Engineer: What surface does this binder cover?

Analyst: The target is a bacterial acetyltransferase, and the binder lays its two helices over one target helix and the neighboring loops. The structures are computed rather than measured, and so is every effect on binding, which reflects how a structure prediction model rates the interface.

Engineer: The target sequence is MQFVHCTYEKHGEAILAIFNDAILNTTALYEYQPRTMDIMQTWFATKTANQFPVIGIENDAGELMGFASYGTFRAWAAFKYSVEHSVYIHPQHQGKGLGRKLMEALIEAAREQNYHVLVGGIDSTNTGSIALHKKLGFEYSGTIKQAAYKFERWLDLDFYQLILDTPAQPVSG

The starting 72-residue minibinder is SSELEQRYIDLVETARKVLKINFSVIDRLAKKADGNPQAQSDLAMAIAFFEEAVTQLARRFRDLDREIARAQ

A model of the two together, with the target as the first chain:
């Protein structure tokens, strides 16, 4: 297996399929309708604009097994050192420790880009993701109760954060 | 310096490409949106991605302006 930097041209369809499984079958994405390839174009354009990585793992056959990325946490200027991350594993490749590998790579990318905080919002019932984040050193930051509605139920959103020692010299402005 | 000037030029090119893609997708989705819930959902999401891209491009220009000022 190999780490890759995902691109729209090579990985757009594979990422779309992973997103749509998460949308239709899980609480990892708080959307109701599946996405289309048009959305993948703009999603990747946004990553380019922000210089946000899309880090994937491919098997030896070149199939995308999973990916991780981060995006804007809050748009206001004072939040420039904070990002919100996510990690997605292809349903057929779960249970192989790929989430940890992807998140470790993503954390290092965030450190290299001088981010200070990674924030993850996790469904409170997703014990596997919570356990993964705790193993990676994330700490519980709070719960926003009943913040989302999906699958005919109210969902509690748990926040976990990792605070990095970067940047060494943060600036105002 | 010529390095900072080139970085500014490159950022302008990046901004032009990113904005062109976003407007093209939004325009295409807007034309499909009447009576089409999938296109309506995609349009809302595309607008959200556009807002994020613009915000970060603006930040990158401000950061580069600060670097140029410090180099003088």
């Amino acid at each position: 297996m190999q780490f890759v930097h995902c691109t729209y041209e090579k990985h757009g369809e594979a990422i779309l399929a992973i997103f749509n499984d998460a949308i239709l079958n899980t609480t990892a994405l708080y959307e109701y309708q599946p996405r289309t390839m048009d959305i993948m174009q703009t999603w990747f354009a946004t990553k380019t604009a922000n210089q946000f990585p899309v880090i994937g793992i491919e098997n030896d056959a070149g199939e995308l097994m999973g990916f991780a990325s981060y995006g804007t946490f809050r748009a206001w200027a004072a939040f420039k050192y904070s990002v919100e991350h996510s990690v997605y594993i292809h349903p057929q490749h779960q249970g192989k420790g790929l989430g940890r590998k992807l998140m470790e790579a993503l954390i290092e990318a965030a450190r290299e880009q001088n981010y200070h905080v990674l924030v993850g919002g996790i469904d409170s019932t997703n014990t596997g993701s919570i356990a993964l984040h705790k193993k990676l050193g994330f700490e519980y930051s709070g719960t926003i109760k009943q913040a989302a509605y999906k699958f005919e139920r109210w969902l509690d959103l748990d926040f976990y954060q990792l605070i990095l020692d970067t940047p060494a010299q943060p600036v105002s402005g | 310096s010529s390095e900072l000037e080139q970085r500014y030029i490159d950022l302008v090119e990046t901004a032009r490409k990113v904005l062109k893609i976003n407007f093209s997708v939004i325009d295409r989705l807007a034309k499909k949106a009447d009576g089409n819930p999938q296109a309506q959902s995609d349009l809302a999401m595309a607008i959200a991605f556009f807002e994020e891209a613009v915000t970060q491009l603006a930040r990158r220009f401000r950061d580069l302006d600060r670097e140029i000022a410090r180099a003088q």

Where do they meet?

Analyst: The binder's first helix follows the target from Asp38 to Ala49. Its second runs along the same target helix and also reaches loop residues such as Pro34, Thr36, Gln51 and Thr72.

Engineer: Take Q38F, in the second helix. The binder's Gln38 hydrogen-bonds to the backbone of target Pro34 and rests against Thr36. What happens?

Analyst: The mutant ranks about level with the start, which remains the current lead. The phenylalanine lies against the target's Gln33 and Pro34, so the new packing may offset the lost hydrogen bond.

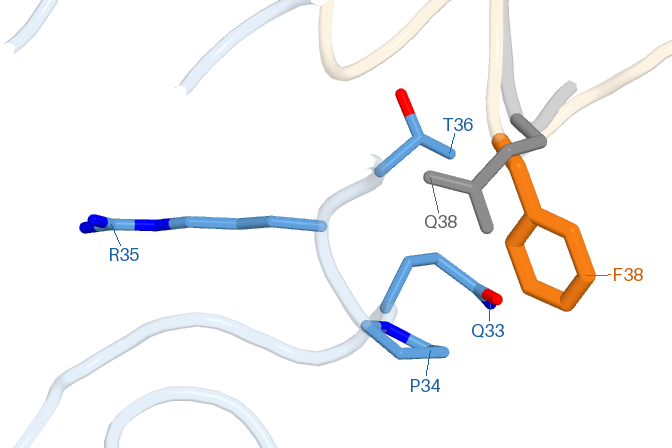
Q38F is shown near target Gln33, Pro34, Arg35 and Thr36, with the old side chain gray, the new one orange and target residues blue. Only one of the repeated predictions is pictured each time, with dashes for its possible hydrogen bonds; a bond that most other predictions lack is treated as absent in the text.

Engineer: What about R66K? Arg66, late in the second helix, hydrogen-bonds to the backbone of the target's terminal Gly173.

Analyst: That mutant is predicted to bind better and becomes the current lead. Lys66 has no lasting contact with the target, so the contacts don't explain the gain.

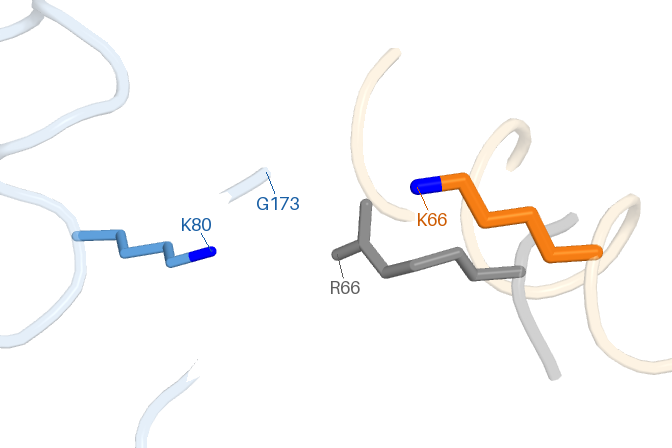
R66K is shown with target Lys80 and Gly173.

Engineer: Now F49L. Phe49, midway along the second helix, sits against target Thr42 and Trp43, with a backbone hydrogen bond to Thr46.

Analyst: The score is about unchanged, so phenylalanine stays. Leucine touches target Ile39, Thr42, Trp43 and Thr46 without that hydrogen bond, and several contacts shift elsewhere. An aromatic ring seems unnecessary here.

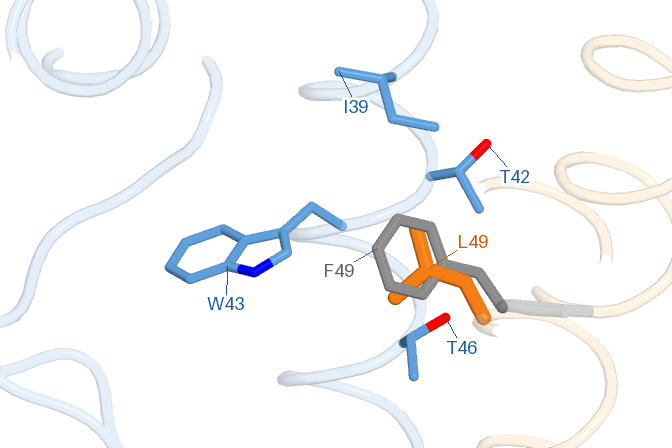
F49L is shown with target Ile39, Thr42, Trp43 and Thr46.

Engineer: In the first helix, Arg28 forms a salt bridge with target Asp38 and a hydrogen bond to Gln41. How does R28L fare?

Analyst: It ranks worse and is dropped. Leucine only grazes Asp38, and the binder's Asp42 loses contact with target Ile39. A shorter, wholly nonpolar side chain probably engages this polar patch too little.

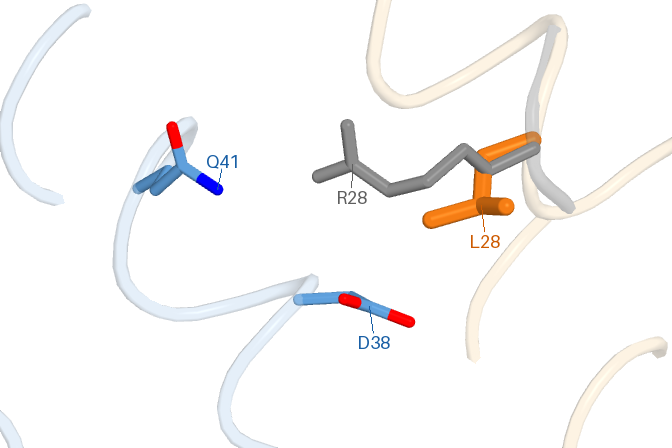
R28L is shown with target Asp38 and Gln41.

Engineer: And R60K? Arg60, in the second helix, hydrogen-bonds to the backbone of target Thr48 and Ala49, and both touches and hydrogen-bonds to Gln51.

Analyst: The mutant comes out behind in the prediction, so arginine stays. Lysine keeps a hydrogen bond to Gln51 and touches Asn50, but the backbone bonds disappear. Carbonyls near the end of a helix are good acceptors, and arginine's broad guanidinium group can probably bridge them in a way lysine cannot.

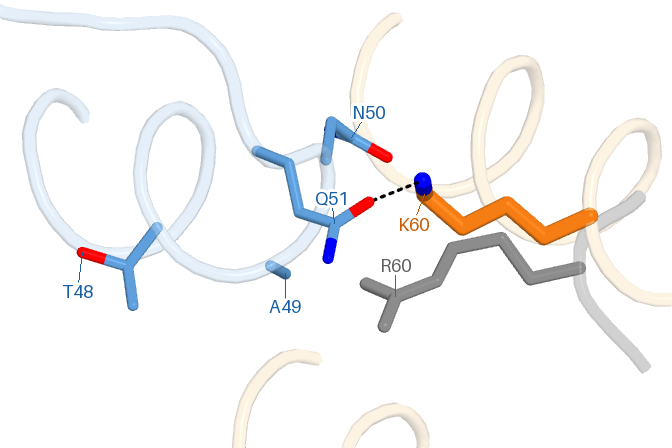
R60K is shown with target Thr48, Ala49, Asn50 and Gln51.

Engineer: What does F49Y do? It adds a hydroxyl to the ring that lies against target Thr42 and Trp43.

Analyst: It ranks much the same and isn't kept. Tyrosine preserves those contacts and the backbone hydrogen bond to Thr46, which it also leans against. The hydroxyl shows no target partner, which may be why little changes.

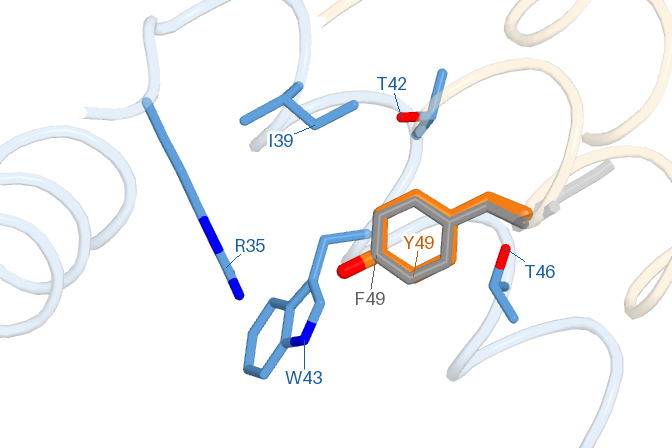
F49Y is shown with target Arg35, Ile39, Thr42, Trp43 and Thr46.

Engineer: Consider R60F, which puts a ring in place of the arginine bonded to target Thr48, Ala49 and Gln51.

Analyst: This substitution is expected to hurt, and it is set aside. Phenylalanine rests against target Asn50 and Gln51 but cannot donate side-chain hydrogen bonds. The binder's Glu52 gains contacts with target Thr72, apparently too little to compensate.

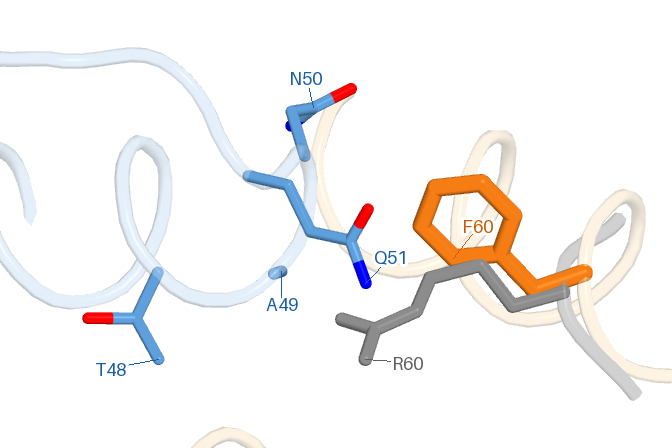
R60F is shown with target Thr48, Ala49, Asn50 and Gln51.

Engineer: And R60W, replacing those same arginine contacts with an indole?

Analyst: It is far inferior by the score, so Arg60 remains. The prediction cannot place this binder reliably, leaving no contacts to interpret. Possibly the bulky ring fits poorly, besides lacking arginine's array of donors.

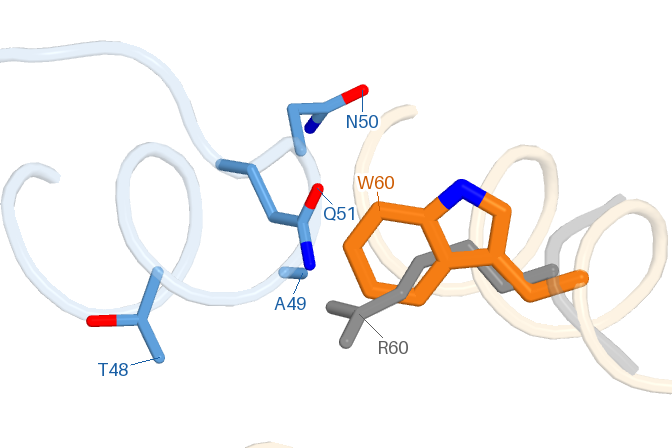
R60W is shown with target Thr48, Ala49, Asn50 and Gln51.

Engineer: How about I21D? Ile21, in the first helix, lies against target Gln41 and Ala45.

Analyst: The mutant is predicted to bind worse and is dropped. Aspartate hardly reaches either residue. The likely cost is lost nonpolar packing, along with a charge placed beside an alanine methyl group.

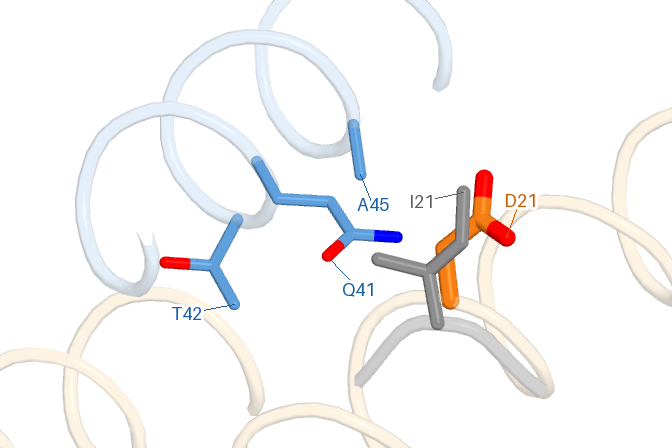
I21D is shown with target Gln41, Thr42 and Ala45.

Engineer: In the current lead, Glu52 of the second helix touches target Thr46 and hydrogen-bonds to Thr72. What does E52T do?

Analyst: It ranks worse, so glutamate stays. Threonine still touches Thr46 but loses the bond to Thr72, probably because it is too short to reach that loop.

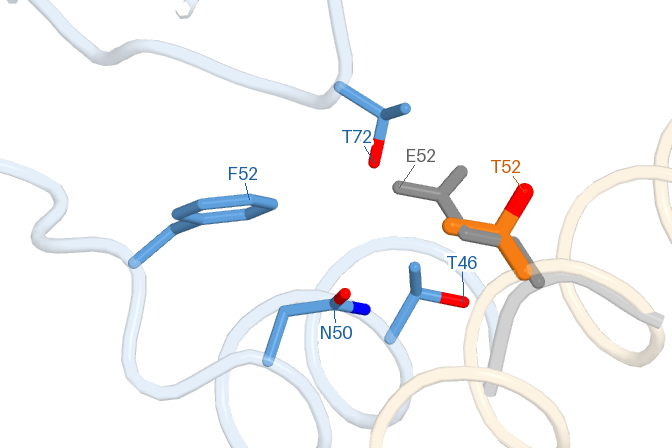
E52T is shown with target Thr46, Asn50, Phe52 and Thr72.

Engineer: Take F49D, which puts a small acid where the ring meets target Thr42 and Trp43.

Analyst: It comes out roughly even, and the current lead stands. Aspartate loses Trp43 but touches and hydrogen-bonds to Thr42, and the backbone bond to Thr46 persists. Threonine offers both a methyl and a hydroxyl, which may let it accept nonpolar or polar partners.

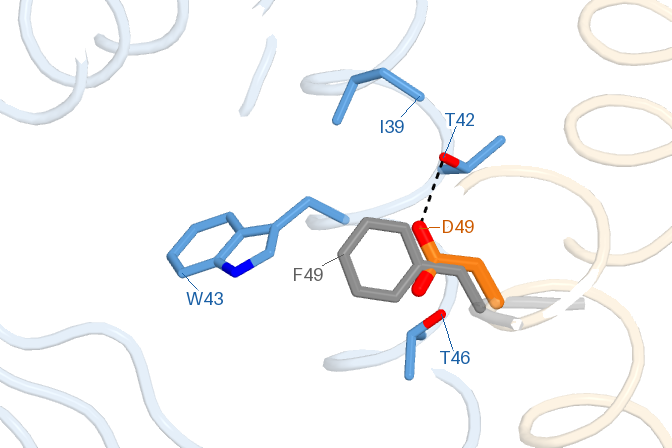
F49D is shown with target Ile39, Thr42, Trp43 and Thr46.

Engineer: What about N22F? Asn22, in the first helix, only brushes target Thr42 and Ala45.

Analyst: This mutant is superior by the score and becomes the current lead, carrying Lys66 along. Phenylalanine settles against both residues. It probably covers nonpolar surface that the smaller asparagine leaves open.

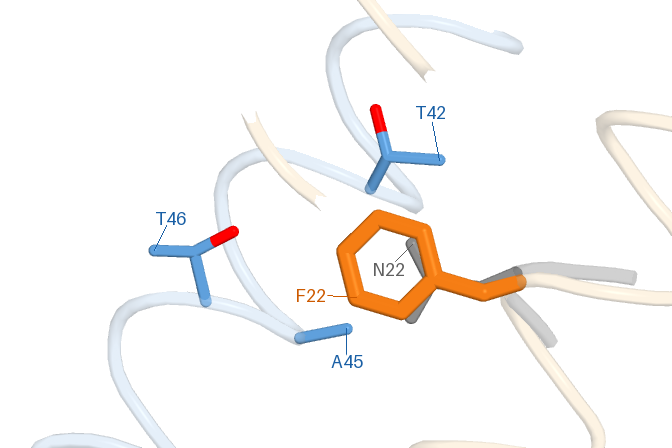
N22F is shown with target Thr42, Ala45 and Thr46.

Engineer: Now Q56G, in the second helix, where Gln56 rests against target Asn50.

Analyst: It comes out ahead in the prediction, so Gly56 joins Phe22 and Lys66 in the current lead. Glycine scarcely contacts target Ala49 and Asn50, but the binder's Glu52 gains a backbone hydrogen bond to Asn50. Some first-helix contacts disappear, including the salt bridge from Lys32 to target Asp38. Glycine usually destabilizes helices, but here removing the side chain may let the second helix sit closer.

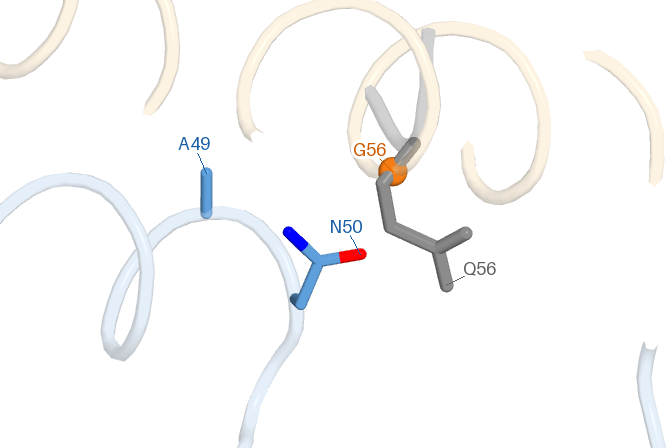
Q56G is shown with target Ala49 and Asn50.

Engineer: Its neighbor Leu57 touches target Ala49. How does L57M fare?

Analyst: The ranking hardly moves, and leucine stays. Methionine touches the same alanine, so either nonpolar side chain seems adequate.

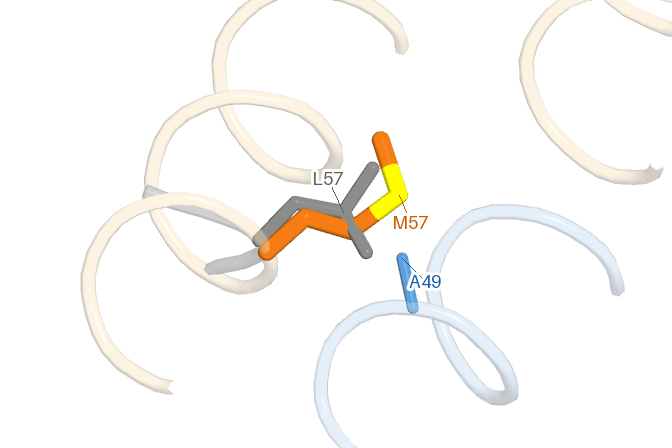
L57M is shown with target Ala49.

Engineer: And A53M? Ala53, in the second helix, makes only glancing contact with target Thr46, Ala49 and Asn50.

Analyst: It is level by the score and isn't carried forward. Methionine lies against Thr46 and Ala49, while the binder's Val18 trades target Ala49 for Ala45, and its Val25 and Arg28 pick up Gln41. The extra bulk may rearrange the packing without improving it.

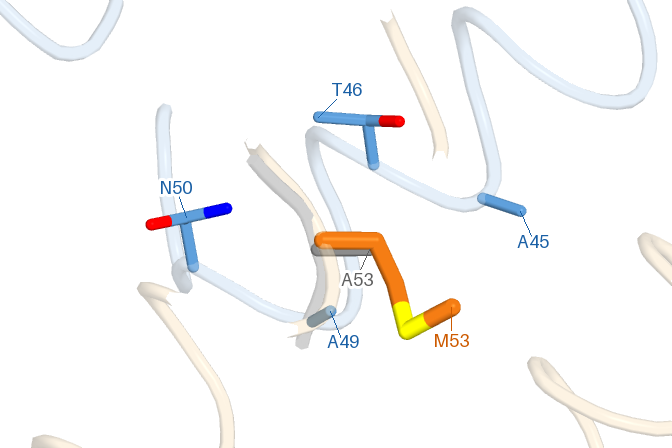
A53M is shown with target Ala45, Thr46, Ala49 and Asn50.

Engineer: What about R28Y? In the current lead, Arg28 has its salt bridge to target Asp38.

Analyst: The mutant is predicted to bind about as well, and arginine stays. Tyrosine lies against Asp38, so the salt bridge appears replaceable. Keeping real contact, which leucine fails to do, may matter more than charge, although the leucine mutant comes from an earlier lead.

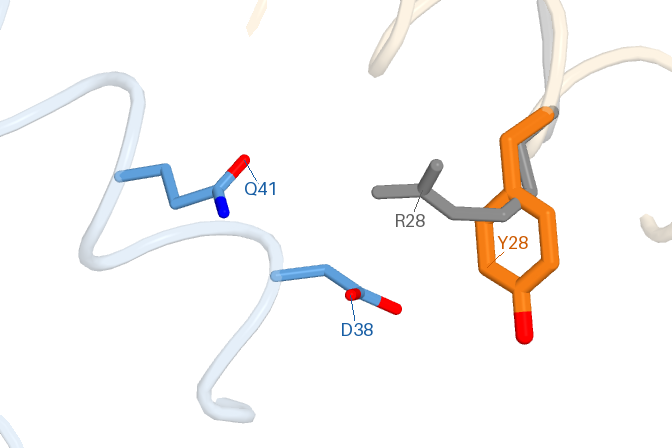
R28Y is shown with target Asp38 and Gln41.

Engineer: Consider F49E. Phe49 now touches target Ile39, Thr42 and Trp43, with its backbone bond to Thr46.

Analyst: It ranks about the same, leaving the current lead in place. Glutamate touches Thr42 and Trp43 and hydrogen-bonds to Thr42, but loses Ile39 and the Thr46 bond. The binder's Val25 also picks up target Gln41. As with aspartate, a polar bond may make up for lost packing.

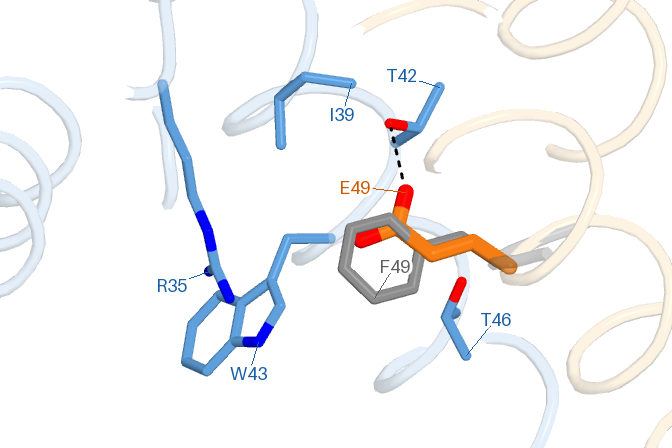
F49E is shown with target Arg35, Ile39, Thr42, Trp43 and Thr46.

Engineer: Which design is best overall?

Analyst: The one combining R66K, N22F and Q56G. It ranks far better than the start, and its interface is predicted with confidence.

Its sequence is SSELEQRYIDLVETARKVLKIFFSVIDRLAKKADGNPQAQSDLAMAIAFFEEAVTGLARRFRDLDKEIARAQ

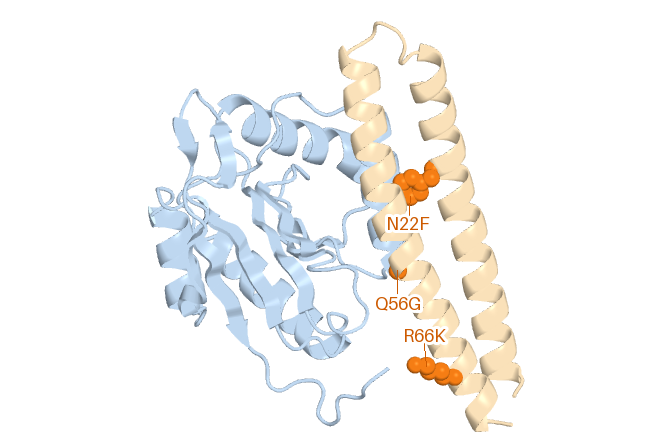
The whole final complex is shown with the target pale blue, the binder pale orange and the side chains that differ from the start as orange spheres.

Engineer: So what does this target want from a binder?

Analyst: The predictions favor nonpolar cover along the target helix, with long polar side chains reaching specific partners. On the binder's first helix, that means Ile21 against target Gln41 and Ala45, Phe22 against Thr42 and Ala45, and arginine or tyrosine at position 28 meeting Asp38. On the second, they favor Arg60 bonding to the backbone of target Thr48 and Ala49, and Glu52 reaching Thr72. They also prefer glycine to glutamine at 56 and, for unclear reasons, lysine to arginine at 66.

The binder's Val18, Val25, Asp42 and Met45 contact the target too, but their preferences are untested. Position 49 accepts aromatic, aliphatic and acidic side chains, all of which touch target Thr42, and positions 38, 53 and 57 each tolerate the one alternative tried. The predictions argue against aspartate at 21, leucine at 28, threonine at 52, and replacing Arg60 with lysine or an aromatic residue, especially tryptophan.